The target is a YARHG domain-containing protein from Hyphomicrobiales.

Target sequence: MADQPCDQLWQQRNSIFKAGGYCFRTPRAIAAFGNAGCKYDNILDVPLSARDRQVVNDIQRIERIKACPR

Starting antibody Fv, numbered sequentially along each chain: VH: EVQLVESGGGVVQPGGSLRLSCAASGFTSDDYEDSWIRQAPGKGLEWVSGIEDPLGYPYYRDSVKGRFTISRDNSRKTLYLQMNSLRAEDTAVYYCARREYGEYSSRLKDYWGQGTTVTVSS VL: DIVMTQTPLSLPVTPGEPASISCRSNQDPLPSLSKNVIEWYLQKPGQSPRLLIYKASNRASGVPDRFSGSGAGTDFTLRISRVEAEDVGVYYCMQLILDTLTFGQGTKVDIK

A model of the two together, with the target as the first chain:
């Protein structure tokens, strides 16, 4: 995980939100994943499993440590 | 002006409860982490709990798990620490702190409140 | 458990002279990012702490050039090239890990 490029980490994290039905708000995420069929405008409402929440938080922590672009 | 202001400290008996608040104002970034960090009298800094945006996922040091609950009310821009089953060793100044990450990995910025004092004594 | 050990714990200095503080971690949980997780903080008397150095060697905004950080792996150093009276206080190293932050025990820098 720590050795992965920033874009790969970004894609992994956001693919979890895409699968959860999140309605992306940034141009980058909309371009990469689209919003067709999305269900949740508030990221806190996205129904993530406990494991998926942990994975998202771990990836986000690594992105911050690596100083990845937002 | 960017500001963090703690409140809610006081004197309580062992086994008691307190809720600390940290009001955040003037912040524009949505890429940050908030923490409670405490300092017992004459002692060093000790991280207590943290919460990450955007999911609000909470983290705790082991000694406070099950007793303390960190939370955030985004509509009021306020961070909370609910402290239950307080013990003498919880006596400390409690700081709230924000770690704000810059766009495109620019400089890390930190912000700290003035601290609020919690005294647990009979 | 992560333990950050600072040496010395007390550092009396003469104004104008250099000072160095060592910080060692018992673990390197992110070896390819060992520098990225190391920070230094200063708490001046009666004040809240303030970030000095992040990513082991990057000065935070407003931190004078006399402060520098170095190191790799589990062994890191904060150096003050020329101590000034305003530099008195307690210096902490800190390791940021996935789910916790761990401070060293602190080094008190005083003018003798």
């Amino acid at each position: 995980m720590a050795d992965q490029p920033c874009d790969q980490l970004w894609q992994q994290r956001n693919s979890i939100f895409k699968a959860g039905g999140y309605c992306f708000r940034t141009p980058r995420a909309i371009a990469a994943f689209g919003n067709a069929g999305c269900k949740y405008d508030n990221i806190l409402d996205v129904p993530l499993s406990a494991r998926d929440r942990q994975v998202v938080n771990d990836i986000q922590r690594i992105e911050r440590i690596k100083a990845c672009p937002r | 002006e960017v500001q963090l202001v703690e409140s809610g400290g006081g004197v309580v008996q062992p086994g008691g409860s307190l809720r600390l608040s940290c009001a955040a104002s003037g912040f524009t970034s949505d890429d940050y982490e908030d923490s409670w960090i405490r300092q017992a009298p004459g002692k060093g800094l000790e991280w207590v709990s943290g919460i990450e945006d955007p999911l609000g996922y909470p983290y705790y040091r082991d000694s406070v798990k099950g007793r303390f609950t960190i939370s955030r009310d985004n509509s009021r821009k306020t961070l909370y620490l609910q402290m239950n089953s307080l013990r003498a060793e919880d006596t400390a100044v409690y700081y709230c702190a924000r770690r704000e990450y810059g766009e495109y990995s620019s400089r890390l910025k930190d912000y700290w409140g003035q601290g609020t004092t919690v005294t647990v004594s009979s | 458990d992560i333990v950050m050990t600072q040496t010395p714990l007390s550092l009396p200095v003469t104004p104008g002279e250099p000072a160095s503080i060592s910080c060692r971690s018992n673990q390197d949980p992110l070896p390819s990012l060992s520098k990225n997780v190391i920070e230094w903080y200063l708490q001046k008397p009666g004040q809240s702490p303030r970030l000095l150095i992040y990513k082991a060697s990057n000065r935070a905004s407003g931190v004078p050039d006399r402060f520098s950080g170095s190191g790799a792996g589990t062994d890191f150093t904060l150096r003050i090239s020329r101590v000034e009276a305003e530099d008195v206080g307690v210096y902490y190293c800190m390791q940021l890990i996935l789910d916790t932050l761990t401070f060293g025990q602190g080094t008190k820098v005083d003018i003798k």

All structures and binding outcomes here are predictions drawn from a modelled interface, not measurements.

Q: What does heavy D31->V, in CDR-H1, do to the starting design?

A: It is predicted to be deleterious. The aspartate forms salt bridges with target R64 and R70, while the valine design cannot be placed reliably. Short, branched valine may offer these arginines too little in exchange for the charge.

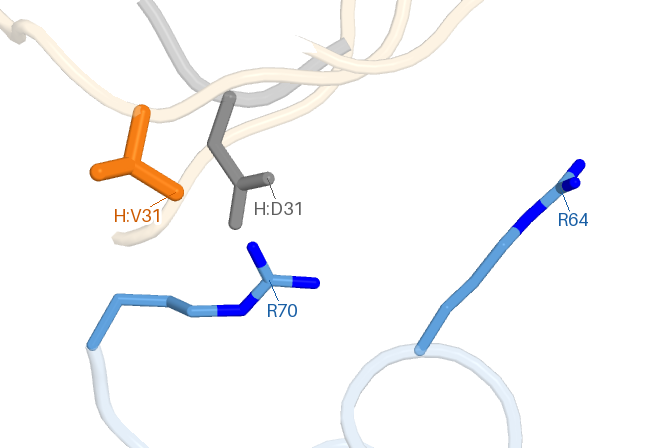
Heavy D31->V beside target R64 and R70, with the old side chain gray, the new one orange and target residues blue. Dashes in these pictures mark polar contacts in a single prediction; the text counts only contacts that most of the models share.

Q: How about heavy D31->L with heavy Y57->R in CDR-H2?

A: The pair underperforms in silico, so the starting design remains the reference. Leucine cannot form the aspartate's salt bridges, and arginine replaces a ring resting on target R53 and N57. Charge repulsion is possible, but the modelled binding mode is too uncertain to tell.

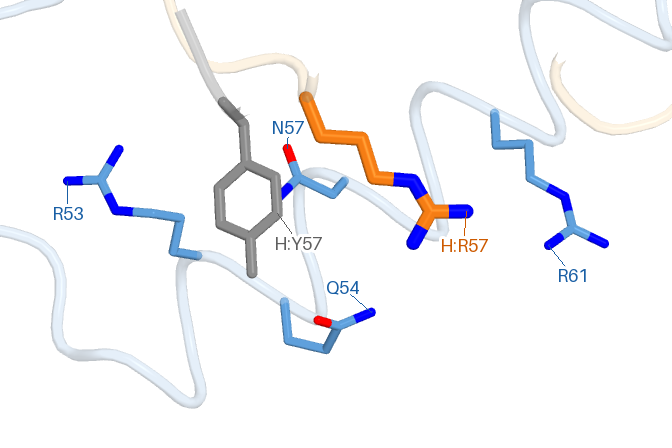
Heavy Y57->R with target R53, Q54, N57 and R61.

Q: What follows from heavy E52->F in CDR-H2 and light I97->G in CDR-L3?

A: This design outperforms in silico and becomes the reference. Heavy 52 trades salt bridges with target R61 and R64 for packing against R64, whose flat guanidinium group can suit an aromatic ring. Light I97 only grazed target R61, whereas the backbones of light G97 and L98 now hydrogen-bond to R64. Glycine may let the loop settle closer, though neither mutation is tested alone.

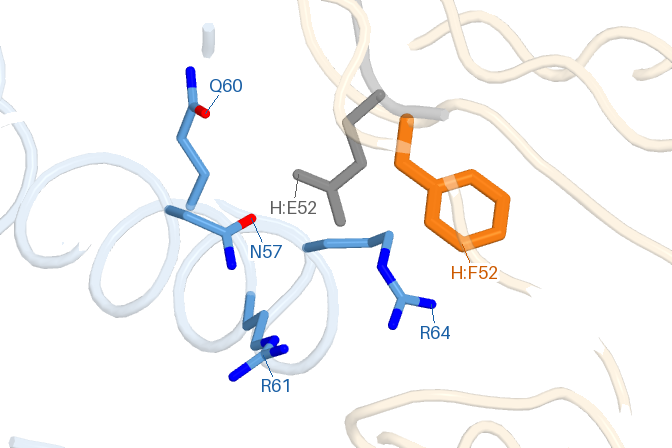
Heavy E52->F among target N57, Q60, R61 and R64.

Q: What if heavy F52->L is combined with light G97->R?

A: The combination is predicted to be deleterious. Leucine lies against target Q60 and R61 instead of R64, and heavy Y59 loses its contacts with target N57 and R61. Light R97 keeps the backbone hydrogen bond, but brings positive charge to an arginine-rich surface. Either change could be responsible.

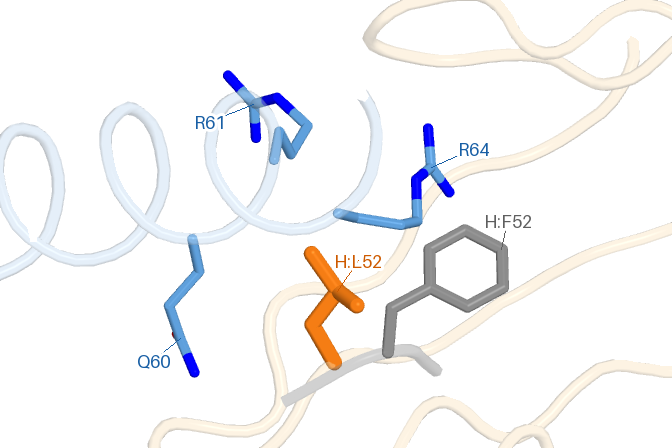
Heavy F52->L beside target Q60, R61 and R64.

Q: How do light S32->N and V37->D in CDR-L1 fare with light L101->D in CDR-L3?

A: Together they underperform in silico. Light 32 makes no lasting contact either way. Light D101, replacing a marginal leucine contact, bridges to target R61 and R64, but light D99 loses its own bridge to R61. Light D37 also largely gives up valine's packing on target I65, a hydrophobic residue poorly suited to a carboxylate.

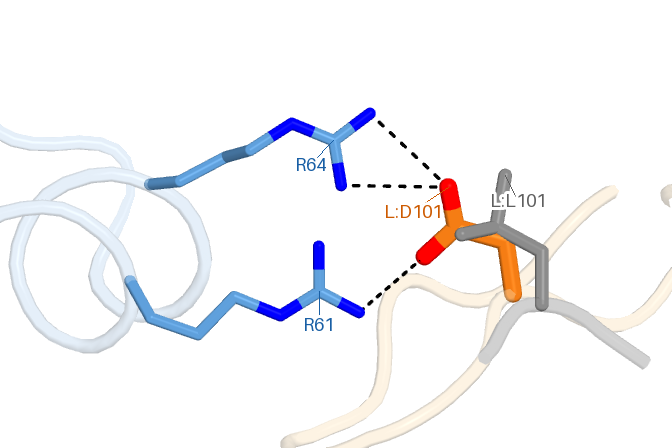
Light L101->D near target R61 and R64.

Q: What happens with heavy Y57->W and light L98->W?

A: The reference outperforms this design by a wide margin in silico. Heavy Y57 packs against target N57, while light L98 lies on target R61 and hydrogen-bonds to R64 through its backbone. The double tryptophan design has no dependable placement, so neither ring can be singled out.

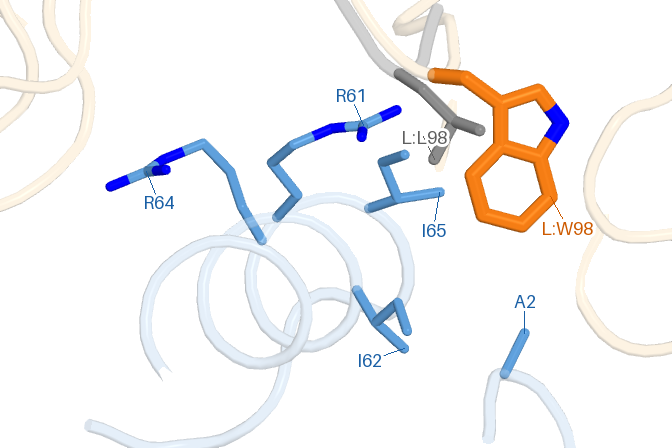
Light L98->W with target A2, R61, I62, R64 and I65.

Q: And heavy F52->L, heavy Y57->N and light N36->S?

A: The set is predicted to be deleterious. Leucine touches target Q60, R61 and R64, and the new asparagine hydrogen-bonds to target N57 where tyrosine packed. However, the shorter serine in CDR-L1 loses the hydrogen bond to the target K66 backbone. Heavy Y59 again lets go of target N57 and R61, a possible recurring cost of leucine at heavy 52.

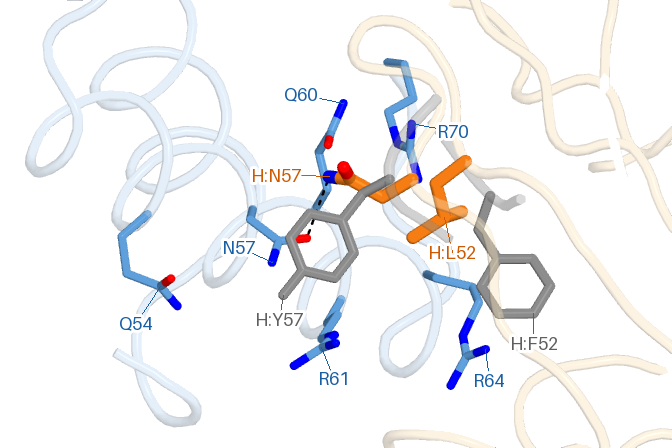
Heavy F52->L and Y57->N with target Q54, N57, Q60, R61, R64 and R70.

Q: What comes of heavy P54->R in CDR-H2 with light D99->E in CDR-L3?

A: The pair is predicted to be neutral, and the reference stays. Proline packs on target I43, while arginine only brushes I43 and L44. Light E99 exchanges a salt bridge with target R61 for a hydrogen bond to Q54, close to the like-charged D58. A new bridge from heavy E33 to target R64 may offset these costs.

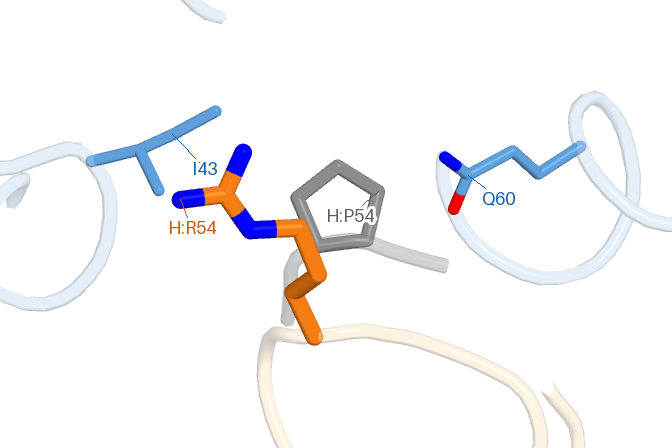
Heavy P54->R near target I43 and Q60.

Q: How does a design with heavy Y59->F, light S32->H and light G97->V do?

A: It underperforms in silico, with no trustworthy binding mode. Phenylalanine lacks the hydroxyl of heavy Y59, which hydrogen-bonds to target N57 and R61. Valine may hinder light 97's backbone bond to target R64. Light S32 has no regular contact to lose.

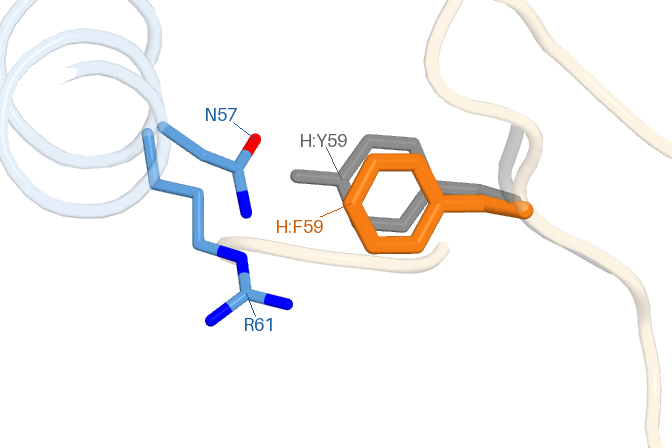
Heavy Y59->F, laid onto the reference's pose, with target N57 and R61.

Q: What about heavy F52->Y with light L96->F and L98->R?

A: These mutations are predicted to be strongly deleterious. Heavy F52 packs on target R64, light L96 skims R64 and I65, and light L98 rests on R61. Added bulk and a positive charge may fit poorly among these arginines, but the new design's placement is too doubtful to show it.

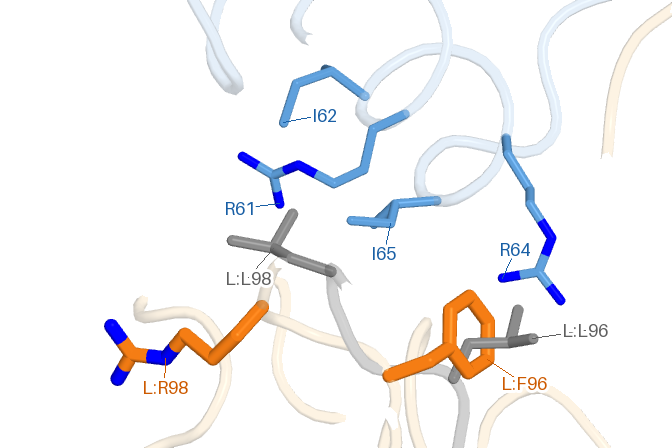
Light L98->R and L96->F with target R61, I62, R64 and I65.

Q: What is the effect of heavy D31->E and light N36->F?

A: The design underperforms in silico. Glutamate keeps the salt bridge to target R70 but not the packing against it. Phenylalanine cannot make asparagine's hydrogen bond to the target K66 backbone and hardly reaches I65, so it seems to give little in return.

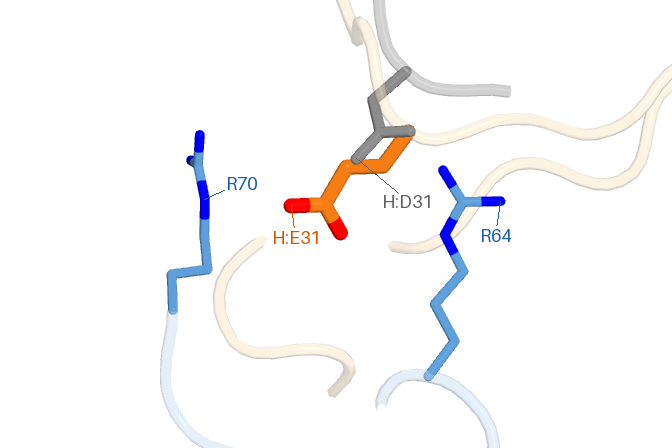
Heavy D31->E near target R64 and R70, with the old binder laid onto the new pose.

Q: What does heavy D31->M do alone?

A: It is predicted to be beneficial and is carried forward. Methionine gives up the salt bridge but still packs on target R70. In CDR-H3, heavy G102 gains a backbone-to-backbone hydrogen bond with R70, and heavy E103 bonds to target T26 and R28. A flexible, unbranched side chain may help that loop settle, although valine and leucine were tried on a different reference.

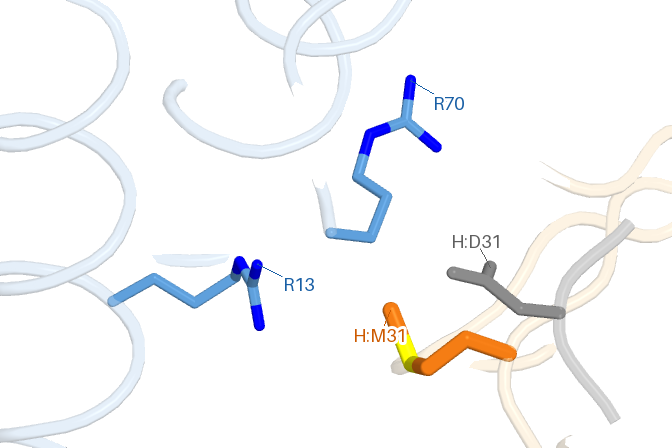
Heavy D31->M with target R13 and R70.

Q: How do light L30->Y in CDR-L1 and light T100->G in CDR-L3 compare?

A: They underperform badly in silico. Tyrosine packs on target I65 as leucine did, and light 100 stays marginal, moving from target R64 toward R61. The whole binder shifts, however, taking heavy Y101 off target A67 and R70 and breaking heavy E33's bridge to R70. A larger ring or a looser loop could cause this.

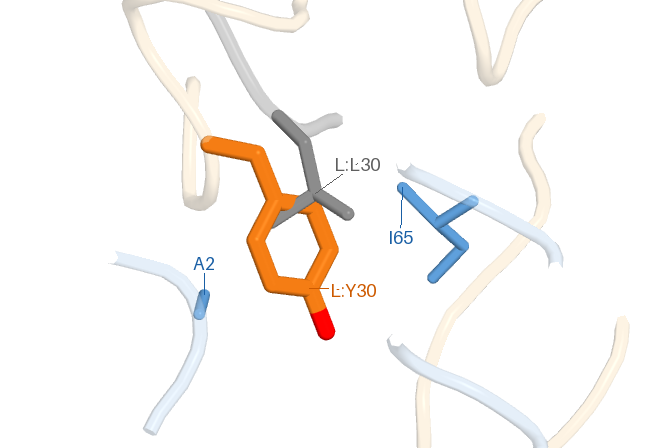
Light L30->Y near target A2 and I65.

Q: What results from heavy E33->D, light N36->Y and light L98->W?

A: The trio outperforms in silico, giving a new reference. Heavy D33 keeps packing on target R64 but loses the R70 salt bridge. Light Y36 trades a hydrogen bond to the target K66 backbone for packing on I65 and K66. Light W98 retains leucine's contacts with target R61, R64 and I65 and adds I62. Broader coverage of these isoleucines plausibly helps, and tryptophan is evidently tolerated here, without heavy W57.

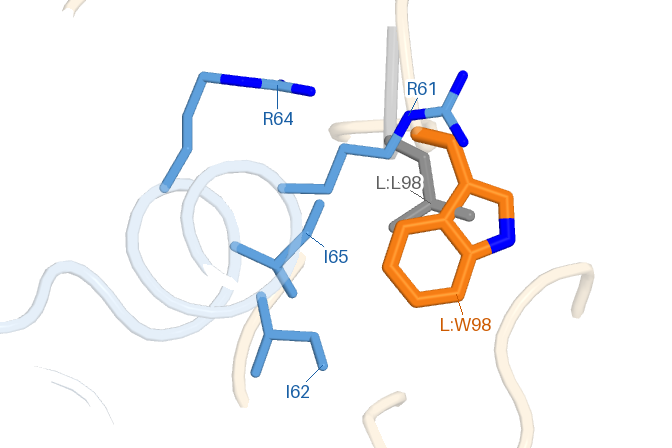
Light L98->W with target R61, I62, R64 and I65.

Q: Where do heavy P54->I and light V37->I lead?

A: The predicted effect is deleterious. Heavy I54 keeps proline's packing on target F17, I43 and Q60 and adds a backbone bond to Q60, but loses R13. Light I37, though larger than valine, makes only slight contact with target I65. Shape may matter more than added hydrophobic bulk.

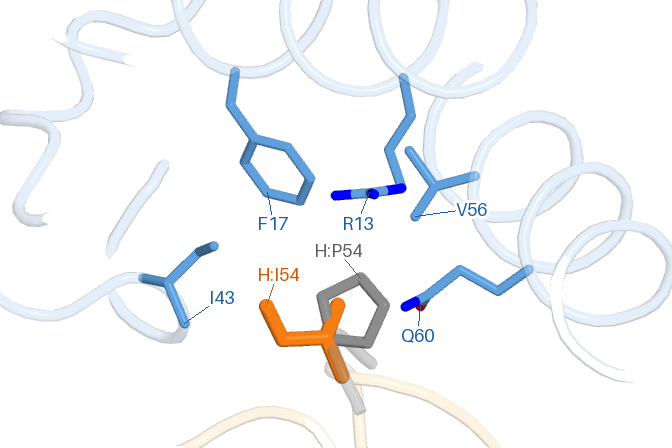
Heavy P54->I among target R13, F17, I43, V56 and Q60.

Q: What do heavy G56->A in CDR-H2 and light S32->K bring?

A: They are predicted to be beneficial, and both enter the reference. Alanine's methyl group packs on target L44, which glycine scarcely reached, and the heavy F52 backbone gains a hydrogen bond to target Q60. Light S32 grazed target A2, while lysine has no persistent contact. The contacts point to alanine, but it is not tested separately.

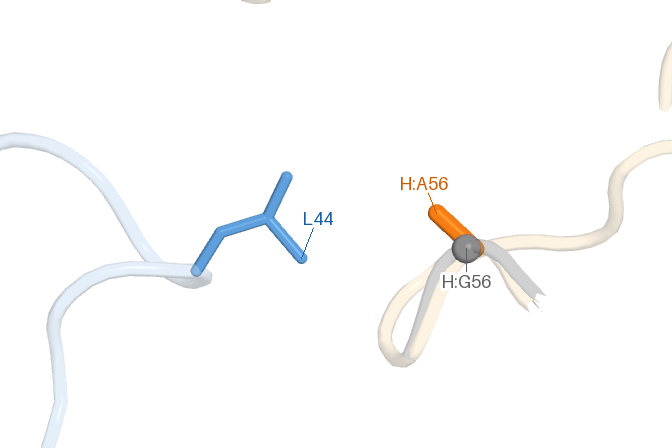
Heavy G56->A beside target L44.

Q: What happens with heavy P54->K and light Y36->E?

A: This design falls far short of the reference in silico and has no reliable placement. Proline packs on target R13, F17, I43 and Q60, and tyrosine on I65 and K66. Charges may suit these partly hydrophobic sites poorly, though arginine at heavy 54 was tolerated in an earlier pairing.

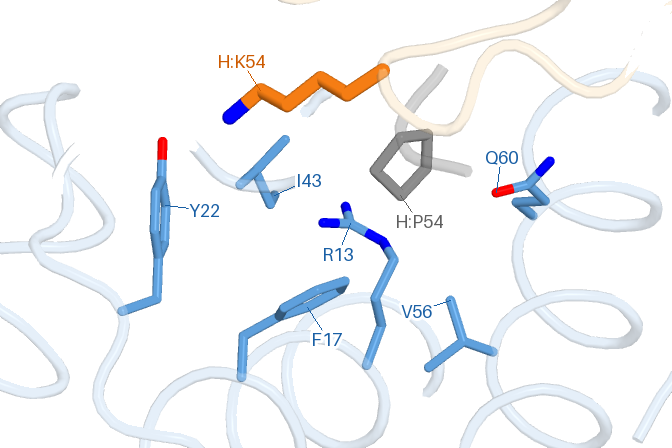
Heavy P54->K, laid onto the reference's pose, with target R13, F17, Y22, I43, V56 and Q60.

Q: Which design is best overall?

A: The one carrying heavy D31->M, E33->D, E52->F and G56->A with light S32->K, N36->Y, I97->G and L98->W. It far outperforms the start in silico, and its interface is modelled with confidence.

Final sequence: VH: EVQLVESGGGVVQPGGSLRLSCAASGFTSDMYDDSWIRQAPGKGLEWVSGIFDPLAYPYYRDSVKGRFTISRDNSRKTLYLQMNSLRAEDTAVYYCARREYGEYSSRLKDYWGQGTTVTVSS VL: DIVMTQTPLSLPVTPGEPASISCRSNQDPLPKLSKYVIEWYLQKPGQSPRLLIYKASNRASGVPDRFSGSGAGTDFTLRISRVEAEDVGVYYCMQLGWDTLTFGQGTKVDIK

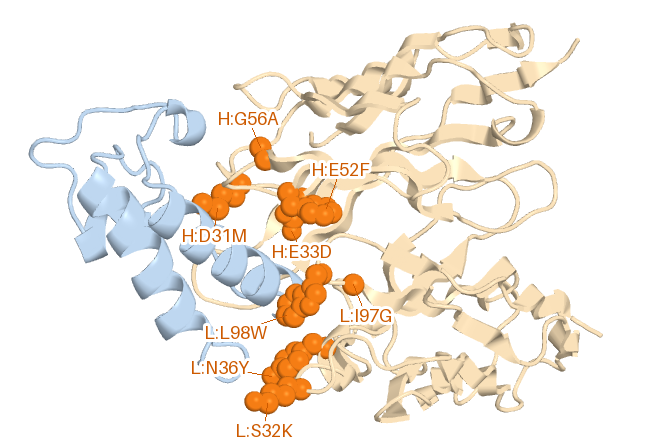
The whole final complex, with the target pale blue, the binder pale orange and side chains that differ from the start as orange spheres.

Q: What does this target want from a binder?

A: The predictions favor close packing and backbone hydrogen bonds over simply matching its arginines with acids. Target R64 takes heavy F52 and D33 against it, plus backbone bonds from light G97 and W98, while light D99 bridges to R61. Target I65 gathers the hydrophobic light L30, L33, Y36, V37, L96 and W98.

In CDR-H2, compact heavy P54, L55 and A56 suit the surface around target F17, I43, L44 and Q60. Flexible heavy M31, finally resting on target R13, accompanies CDR-H3 contacts with T26, R28, A67 and R70.

The predictions disfavor valine at heavy 31. Less certainly, since these mutations came in groups, they argue against replacing heavy F52 or Y57, enlarging light L30 or G97, and placing acids at light 36 or 37 or arginine at light 98.